Editing a minibinder against an Rsd/AlgQ family anti-sigma factor

The target is an Rsd/AlgQ family anti-sigma factor from unclassified Gammaproteobacteria.

Target sequence: MEDSTMAEQMVDVFAQERRFGTQELIDELLSERQEVLVLFCRLAGIDPYNHEKSILDELRDFCEILVDYTALTHFEIYERILEGKERRQNVIETAEEVHPRISELTTEIVAFNDKYDESDHALILNHLENDLSQLGMILANRIELEDRIIRALQE

Starting binder: GRDERRFRRLLEAIQAAIDLTEALDNPRYDERKELYIRLLRRFARRVRSFIDRLAAEGDPDGQRADLRLSRRRLARMGDVVLDYLDRVRAAS

The predicted pose of the binder on its target:
Amino acid sequence: MEDSTMAEQMVDVFAQERRFGTQELIDELLSERQEVLVLFCRLAGIDPYNHEKSILDELRDFCEILVDYTALTHFEIYERILEGKERRQNVIETAEEVHPRISELTTEIVAFNDKYDESDHALILNHLENDLSQLGMILANRIELEDRIIRALQE
Amino acid sequence: GRDERRFRRLLEAIQAAIDLTEALDNPRYDERKELYIRLLRRFARRVRSFIDRLAAEGDPDGQRADLRLSRRRLARMGDVVLDYLDRVRAAS
Repeated sequence: MEDSTMAEQMVDVFAQERRFGTQELIDELLSERQEVLVLFCRLAGIDPYNHEKSILDELRDFCEILVDYTALTHFEIYERILEGKERRQNVIETAEEVHPRISELTTEIVAFNDKYDESDHALILNHLENDLSQLGMILANRIELEDRIIRALQE
Repeated sequence: GRDERRFRRLLEAIQAAIDLTEALDNPRYDERKELYIRLLRRFARRVRSFIDRLAAEGDPDGQRADLRLSRRRLARMGDVVLDYLDRVRAAS
């Protein structure tokens, strides 16, 4: 028990800071969302004839941030609201209104990761351009619903 | 190293969260279980990949900017998953 180390204490400090602030959570979500969008644009615009960074490396980086972003939303924001930690009725109502649609869109994002995560299968890139186009629409729709929750949390 | 051990313990916690979510008999979670398990499995693969990079690189200082950022994000998500694990234990 007293074998906790300074590294474990530092992890605990980070966890405590994040648990205390709704605005801090929103800032983190928006920061990860921005990274998702930046990497999406880079991936969608990669010139196949200029290989300074391979499309596979860009795709891996994108899939990694995409998992981080979607899981953060579901486990930190959505789960906590629906489990009853939130007492503001407008936030609860907003979350319940958007939950089914956000879950459908998240399922499609996870399906993209299932298809393009090279760690468990060889990648087939024939459909990547079309899949990215569809994913862009999925992300835009999900972001709109997230913004409704974020606005409710900030009122 | 300490990071490797910390993230290996996180993998164990993620697996526990998956197992408890699969076994959860609580109507509040019926619509969410499948999605949560898929997300947790993807996060576990992400943590495993980071551990493999740490072991292969022997990069104790995290000199690369992408490694420092990735570690910070993983630690944050690890705390979120541990909090979820506590909630699903209480809901079991």

Every structure and binding outcome described here is computed, and none has been measured.

The first variant carries R45Q, and its predicted binding is enhanced. On the binder's second helix, R45 forms a salt bridge with the target's D120, whereas the shorter, neutral glutamine hydrogen bonds to the target's S119. Trading an ion pair for a hydrogen bond is no obvious gain, so the contacts leave the improvement largely unexplained. This variant becomes the parent, the design on which further edits are made.

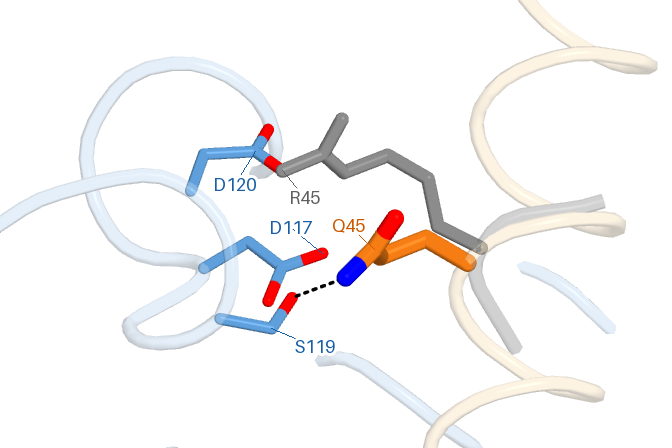
R45Q near the target's D117, S119 and D120, with the old side chain in gray, the new one in orange and target residues in blue. Each close-up shows one of several predicted models, with close polar atoms joined by dashes; a bond that most other predictions lack is treated as absent in the text.

For L35R, the prediction is much worse binding. The binder's L35, also on helix 2, rests against the target's H74, S103 and T106. With arginine there, the binder no longer settles into a reliable position on the target. A plausible reading is that this snug, largely uncharged spot suits a compact nonpolar side chain and cannot house a long charged one. Leucine stays.

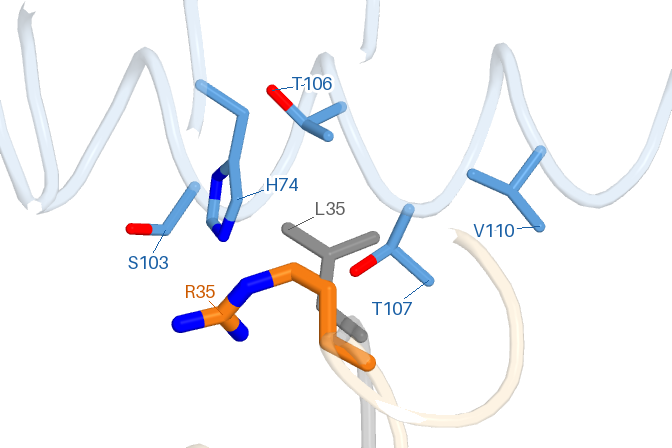
L35R with the target's H74, S103, T106, T107 and V110.

At first look, R32E seems neutral for predicted binding. In the parent, R32 on helix 2 pairs with the target's E79 and lies against its L82 and H99. Glutamate gives all that up and hydrogen bonds to the target's S103, while the binder's Y29 loses its hydrogen bond to E79. The new bond may offset the losses, but the edit brings no advantage and is not kept.

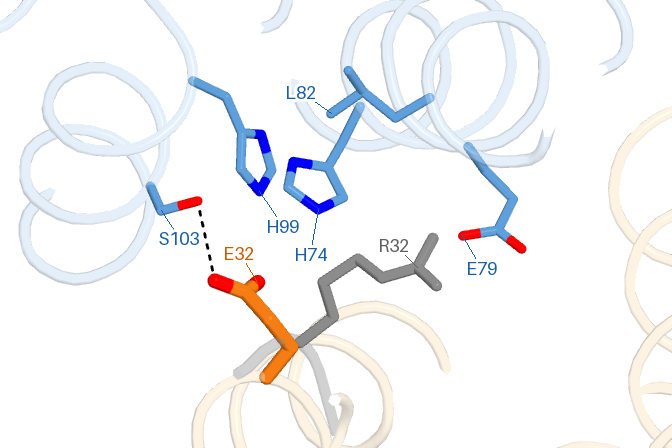
R32E with the target's H74, E79, L82, H99 and S103.

Once D79E and L82W are introduced, the design is expected to bind about as tightly as before. Both sit on the binder's third helix. D79 only grazes the target's F14, and neither L82 nor either replacement keeps a lasting contact with the target. Even a large tryptophan has little to offer if it finds no surface to cover. The parent is unchanged.

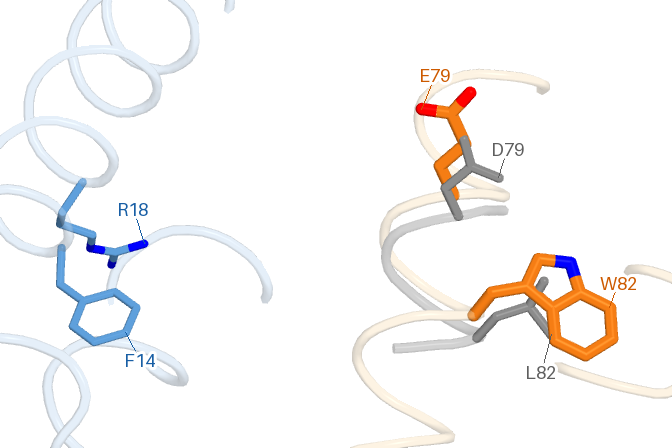
D79E and L82W with the target's F14 and R18.

The R46L variant probably binds less strongly, according to the prediction. From helix 2, R46 makes salt bridges with the target's E64 and D68. Leucine still touches E64 and also meets the target's V67, but it has no charge to offer the acids. The added nonpolar contact apparently does not repay the lost ion pairs, and arginine is retained.

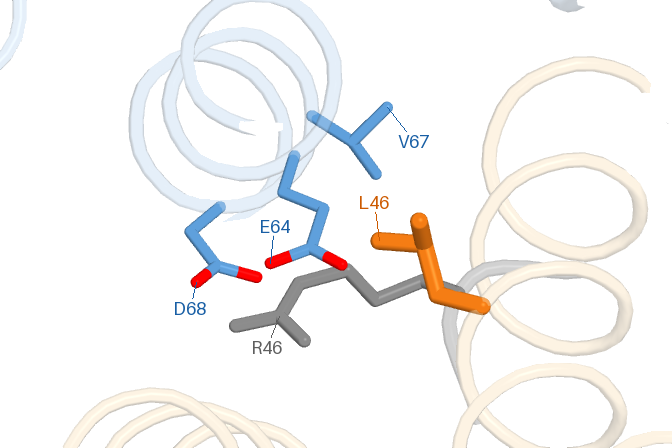
R46L with the target's E64, V67 and D68.

With R73E, modelled binding is greatly diminished. The binder's R73, on helix 3, forms a salt bridge with the target's E35 and leans on its I65. The glutamate variant yields no dependable bound structure, so there are no new contacts to inspect. Still, the target's E28, E32 and D68 are also nearby, and the edit likely replaces attraction with repulsion. It is dropped.

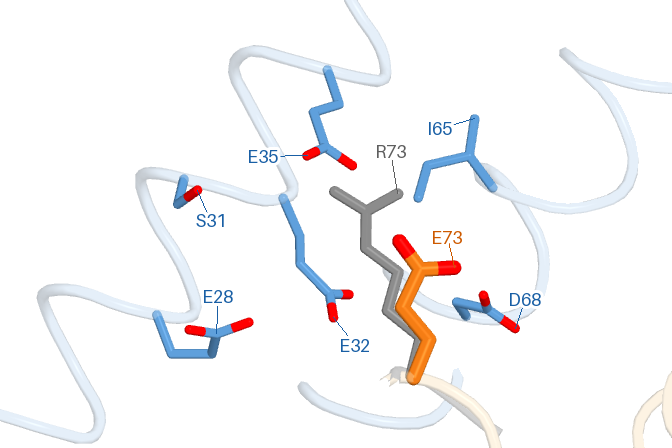
R73E with the target's E28, S31, E32, E35, I65 and D68.

For R32S together with R42W, the computed verdict is much worse. Both edits remove a positive charge from helix 2. R32 loses its pairing with the target's E79, and R42 gives up a spot where it lies along the target's V67 and V110 and bridges to D114, D117 and D120. No convincing complex emerges. Tryptophan looks a poor match for that acidic cluster, but the damage cannot be assigned to either edit alone. Neither is kept.

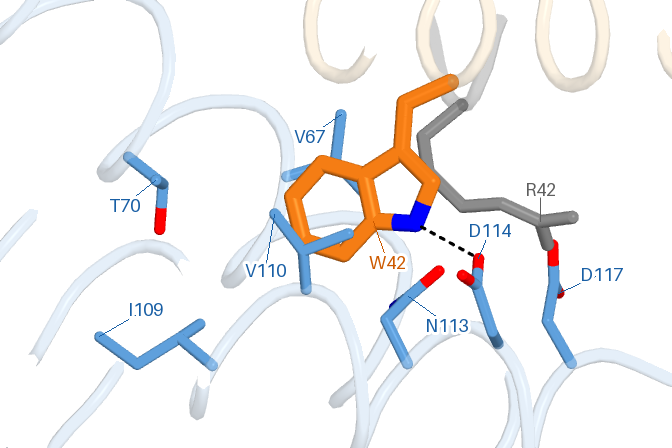
R42W with the target's V67, T70, I109, V110, N113, D114 and D117.

V80A looks like a large help to predicted binding. On helix 3, alanine touches the same target residues as valine, F75 and E76. The differences appear elsewhere: the binder's R73 gains a salt bridge with the target's E28 and contact with E32, and the binder's L82 reaches the target's F14, although its F43 and R87 lose some contact. Alanine is smaller and favors helices more than the branched valine, so it may let helix 3 seat better. This variant is the new parent.

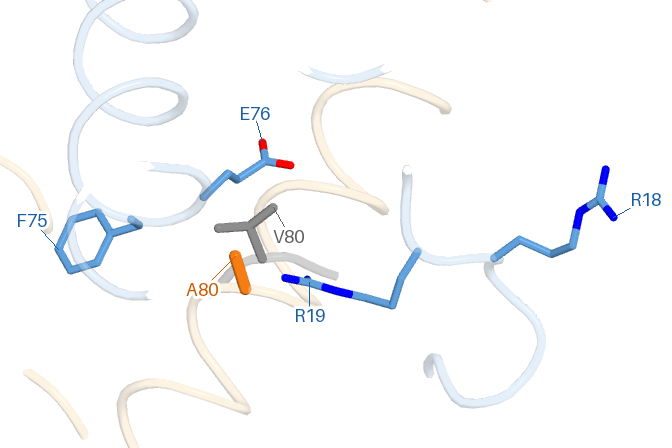
V80A with the target's R18, R19, F75 and E76.

Once R6K and F7R are made, the design is predicted to be a weaker binder. These positions lie on the binder's first helix, where R6 touches the target's V13 and F7 has no consistent partner. Neither new side chain holds on to the target, and the binder's A80 slips off the target's F75. The effect may be indirect, and the contacts do not show which edit is responsible. Both are discarded.

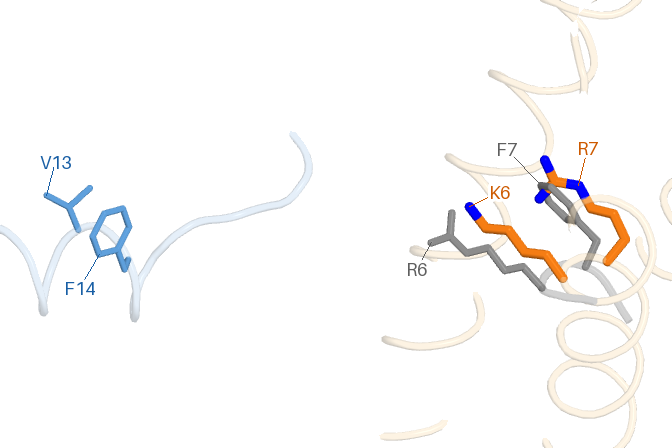
R6K and F7R with the target's V13 and F14.

The model suggests that the L35H variant binds far less strongly. Leucine sits against the target's S103 and T106, while histidine keeps only S103. Its flat, polar ring presumably fills the space less well. Since arginine also fares badly here, the position seems to want leucine's shape and nonpolar character, even though its target neighbors carry hydroxyl groups. L35 remains.

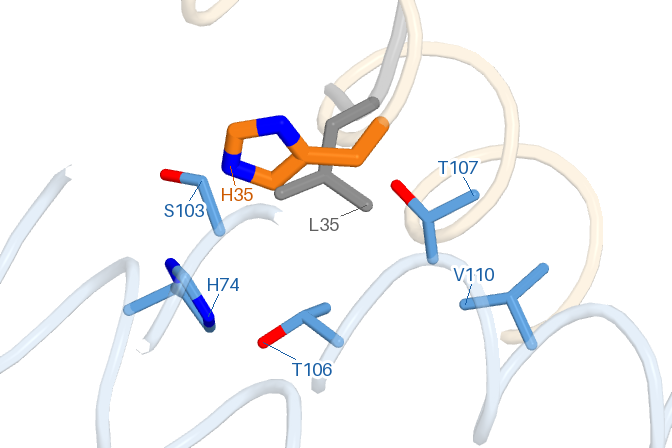
L35H with the target's H74, S103, T106, T107 and V110.

With R73Q, predicted binding falls sharply. In the current parent, R73 forms salt bridges with the target's E28, E32 and E35, whereas glutamine merely brushes its D68. Unlike the earlier glutamate, this edit adds no negative charge, so repulsion cannot be the whole story at this position. Losing arginine's charge and reach appears to be costly in itself, and the parent stands.

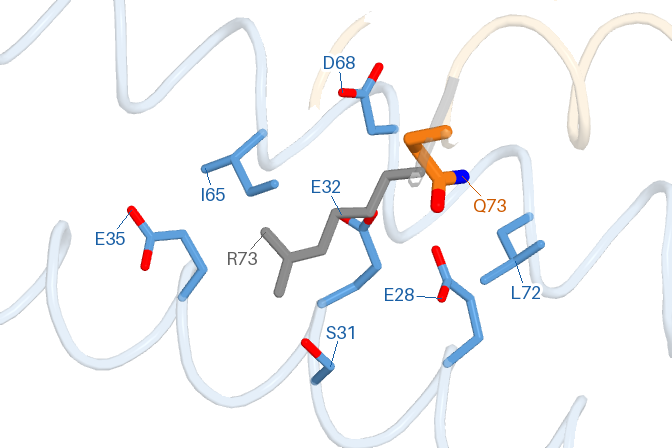
R73Q with the target's E28, S31, E32, E35, I65, D68 and L72.

For R32Q, the computed call is worse. The binder's R32 now pairs with the target's E79 and E83 and rests on H99. Glutamine makes only glancing contact in this area, and the binder's R28 also loses its salt bridge to E83. Charge alone is an incomplete explanation, because R32E is neutral in an earlier parent. Perhaps glutamate compensates through S103 while glutamine finds no substitute partner. Arginine is kept.

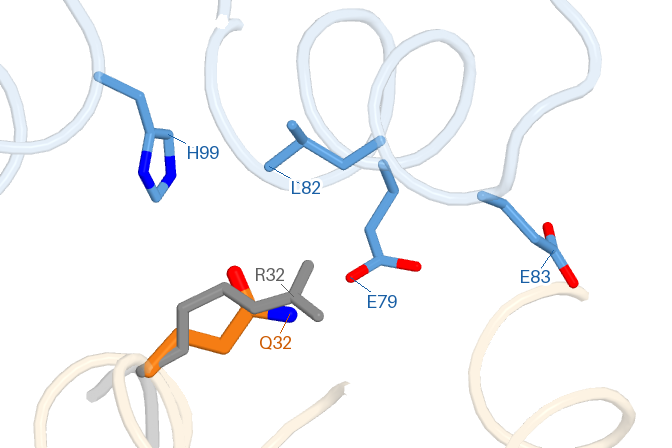
R32Q with the target's E79, L82, E83 and H99.

R46Y combined with D79Q seems to hurt predicted binding badly. Tyrosine lies against the target's C63, E64 and V67 and hydrogen bonds to the C63 backbone and to N113, but the salt bridges to E64 and D68 are gone. The binder's D79, which in this parent pairs with the target's R19, becomes a glutamine that scarcely reaches the target's E17. Lost ion pairs are a plausible cause, in line with R46L, though the two edits cannot be separated. Neither goes forward.

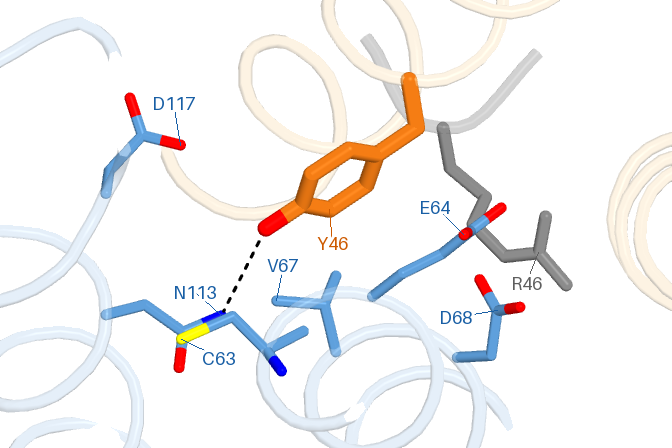
R46Y with the target's C63, E64, V67, D68, N113 and D117.

Once S49N is in place, the design is expected to bind more tightly. Position 49 lies on helix 2, a turn beyond Q45, and serine there hardly reaches the target's S119. The slightly longer asparagine hydrogen bonds to it. That added reach may account for the gain, and the edit joins the parent.

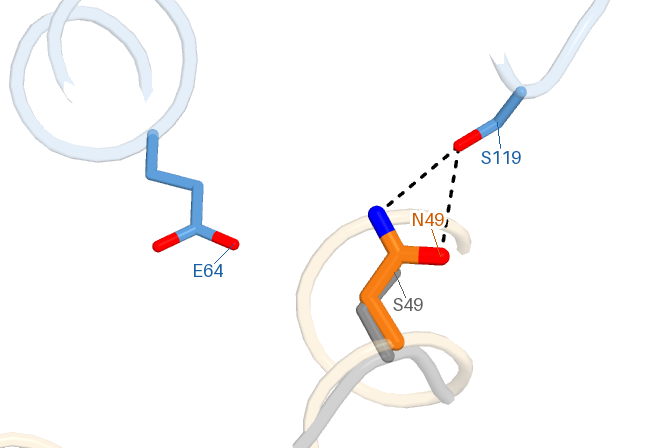
S49N with the target's E64 and S119.

The variant with D3V and M77I probably binds more strongly, going by the prediction. Position 3, on helix 1, has no stable target contact with either side chain. On helix 3, M77 touches the target's A71, L72 and E76, and isoleucine keeps A71 and L72 while exchanging E76 for D68. The binder's L39 also shifts from the target's T106 and V110 toward T70 and A71. A better nonpolar fit at 77 is plausible, but neither edit is tested alone. Both are carried forward.

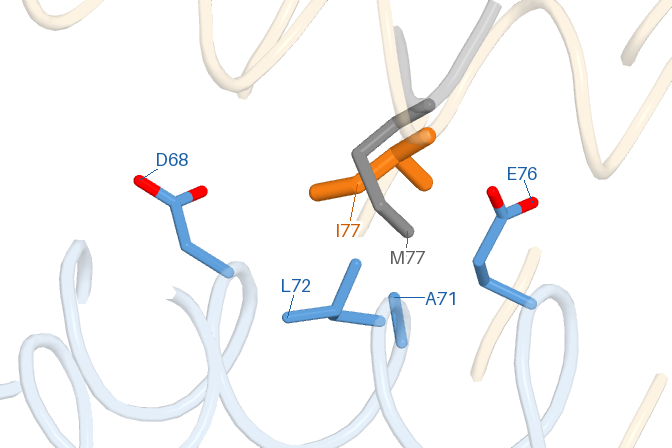
M77I with the target's D68, A71, L72 and E76.

With Q45A, modelled binding is roughly preserved. The binder's Q45 rests against the target's S119, while alanine is almost out of reach, and the binder's N49 loses its hydrogen bond to the same serine. That this costs so little cautions against crediting the earlier gains entirely to S119. The benefit of R45Q may come partly from removing arginine. The parent keeps glutamine.

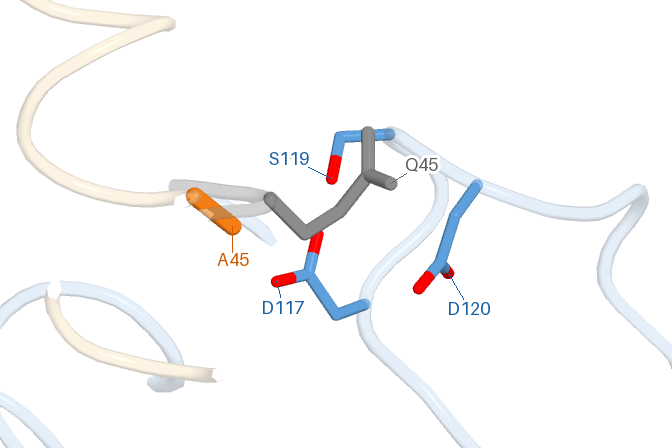
Q45A with the target's D117, S119 and D120.

The best design overall carries D3V, R45Q, S49N, M77I and V80A. It is predicted to bind far better than the starting design, and its interface is modelled with confidence.

Final binder: GRVERRFRRLLEAIQAAIDLTEALDNPRYDERKELYIRLLRRFAQRVRNFIDRLAAEGDPDGQRADLRLSRRRLARIGDAVLDYLDRVRAAS

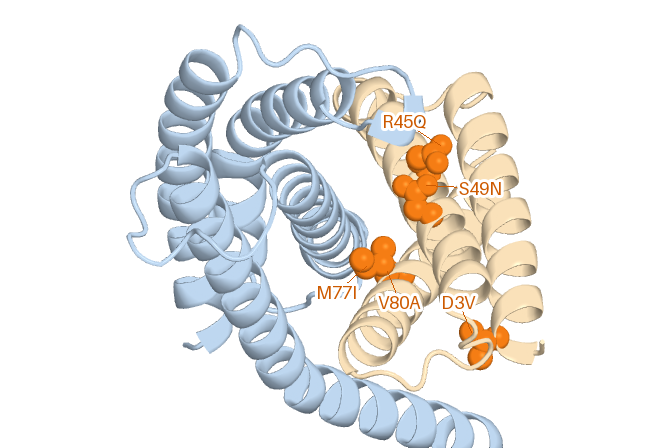
The final complex, with the target in pale blue, the binder in pale orange and side chains that differ from the start as orange spheres.

For this target, the predictions favor a binder whose second and third helices present a nonpolar center ringed by arginines. In that center, the binder's Y36, L39, L40, A80, V81 and Y84 gather around the target's F75, though of these only position 80 is varied, and there alanine does much better than valine. Leucine is preferred at 35, against the target's S103 and T106, and isoleucine is accommodated at 77, against its A71 and L72.

Around the center, the predictions most clearly favor the binder's R73, facing the target's E28, E32 and E35, followed by R46, facing E64 and D68. R32 is a reasonable choice beside the target's E79 and E83, although glutamate is tolerated in one parent. R42 sits well among the target's D114, D117 and D120, but is never tested alone. Near the target's S119, neutral side chains are favored, with asparagine at 49 and either glutamine or alanine at 45.

The computed results argue against arginine or histidine at 35, extra bulk at 80, and giving up the positive charge at 46 or 73. They also discourage placing arginine beside every acid, since position 45 does better without its salt bridge.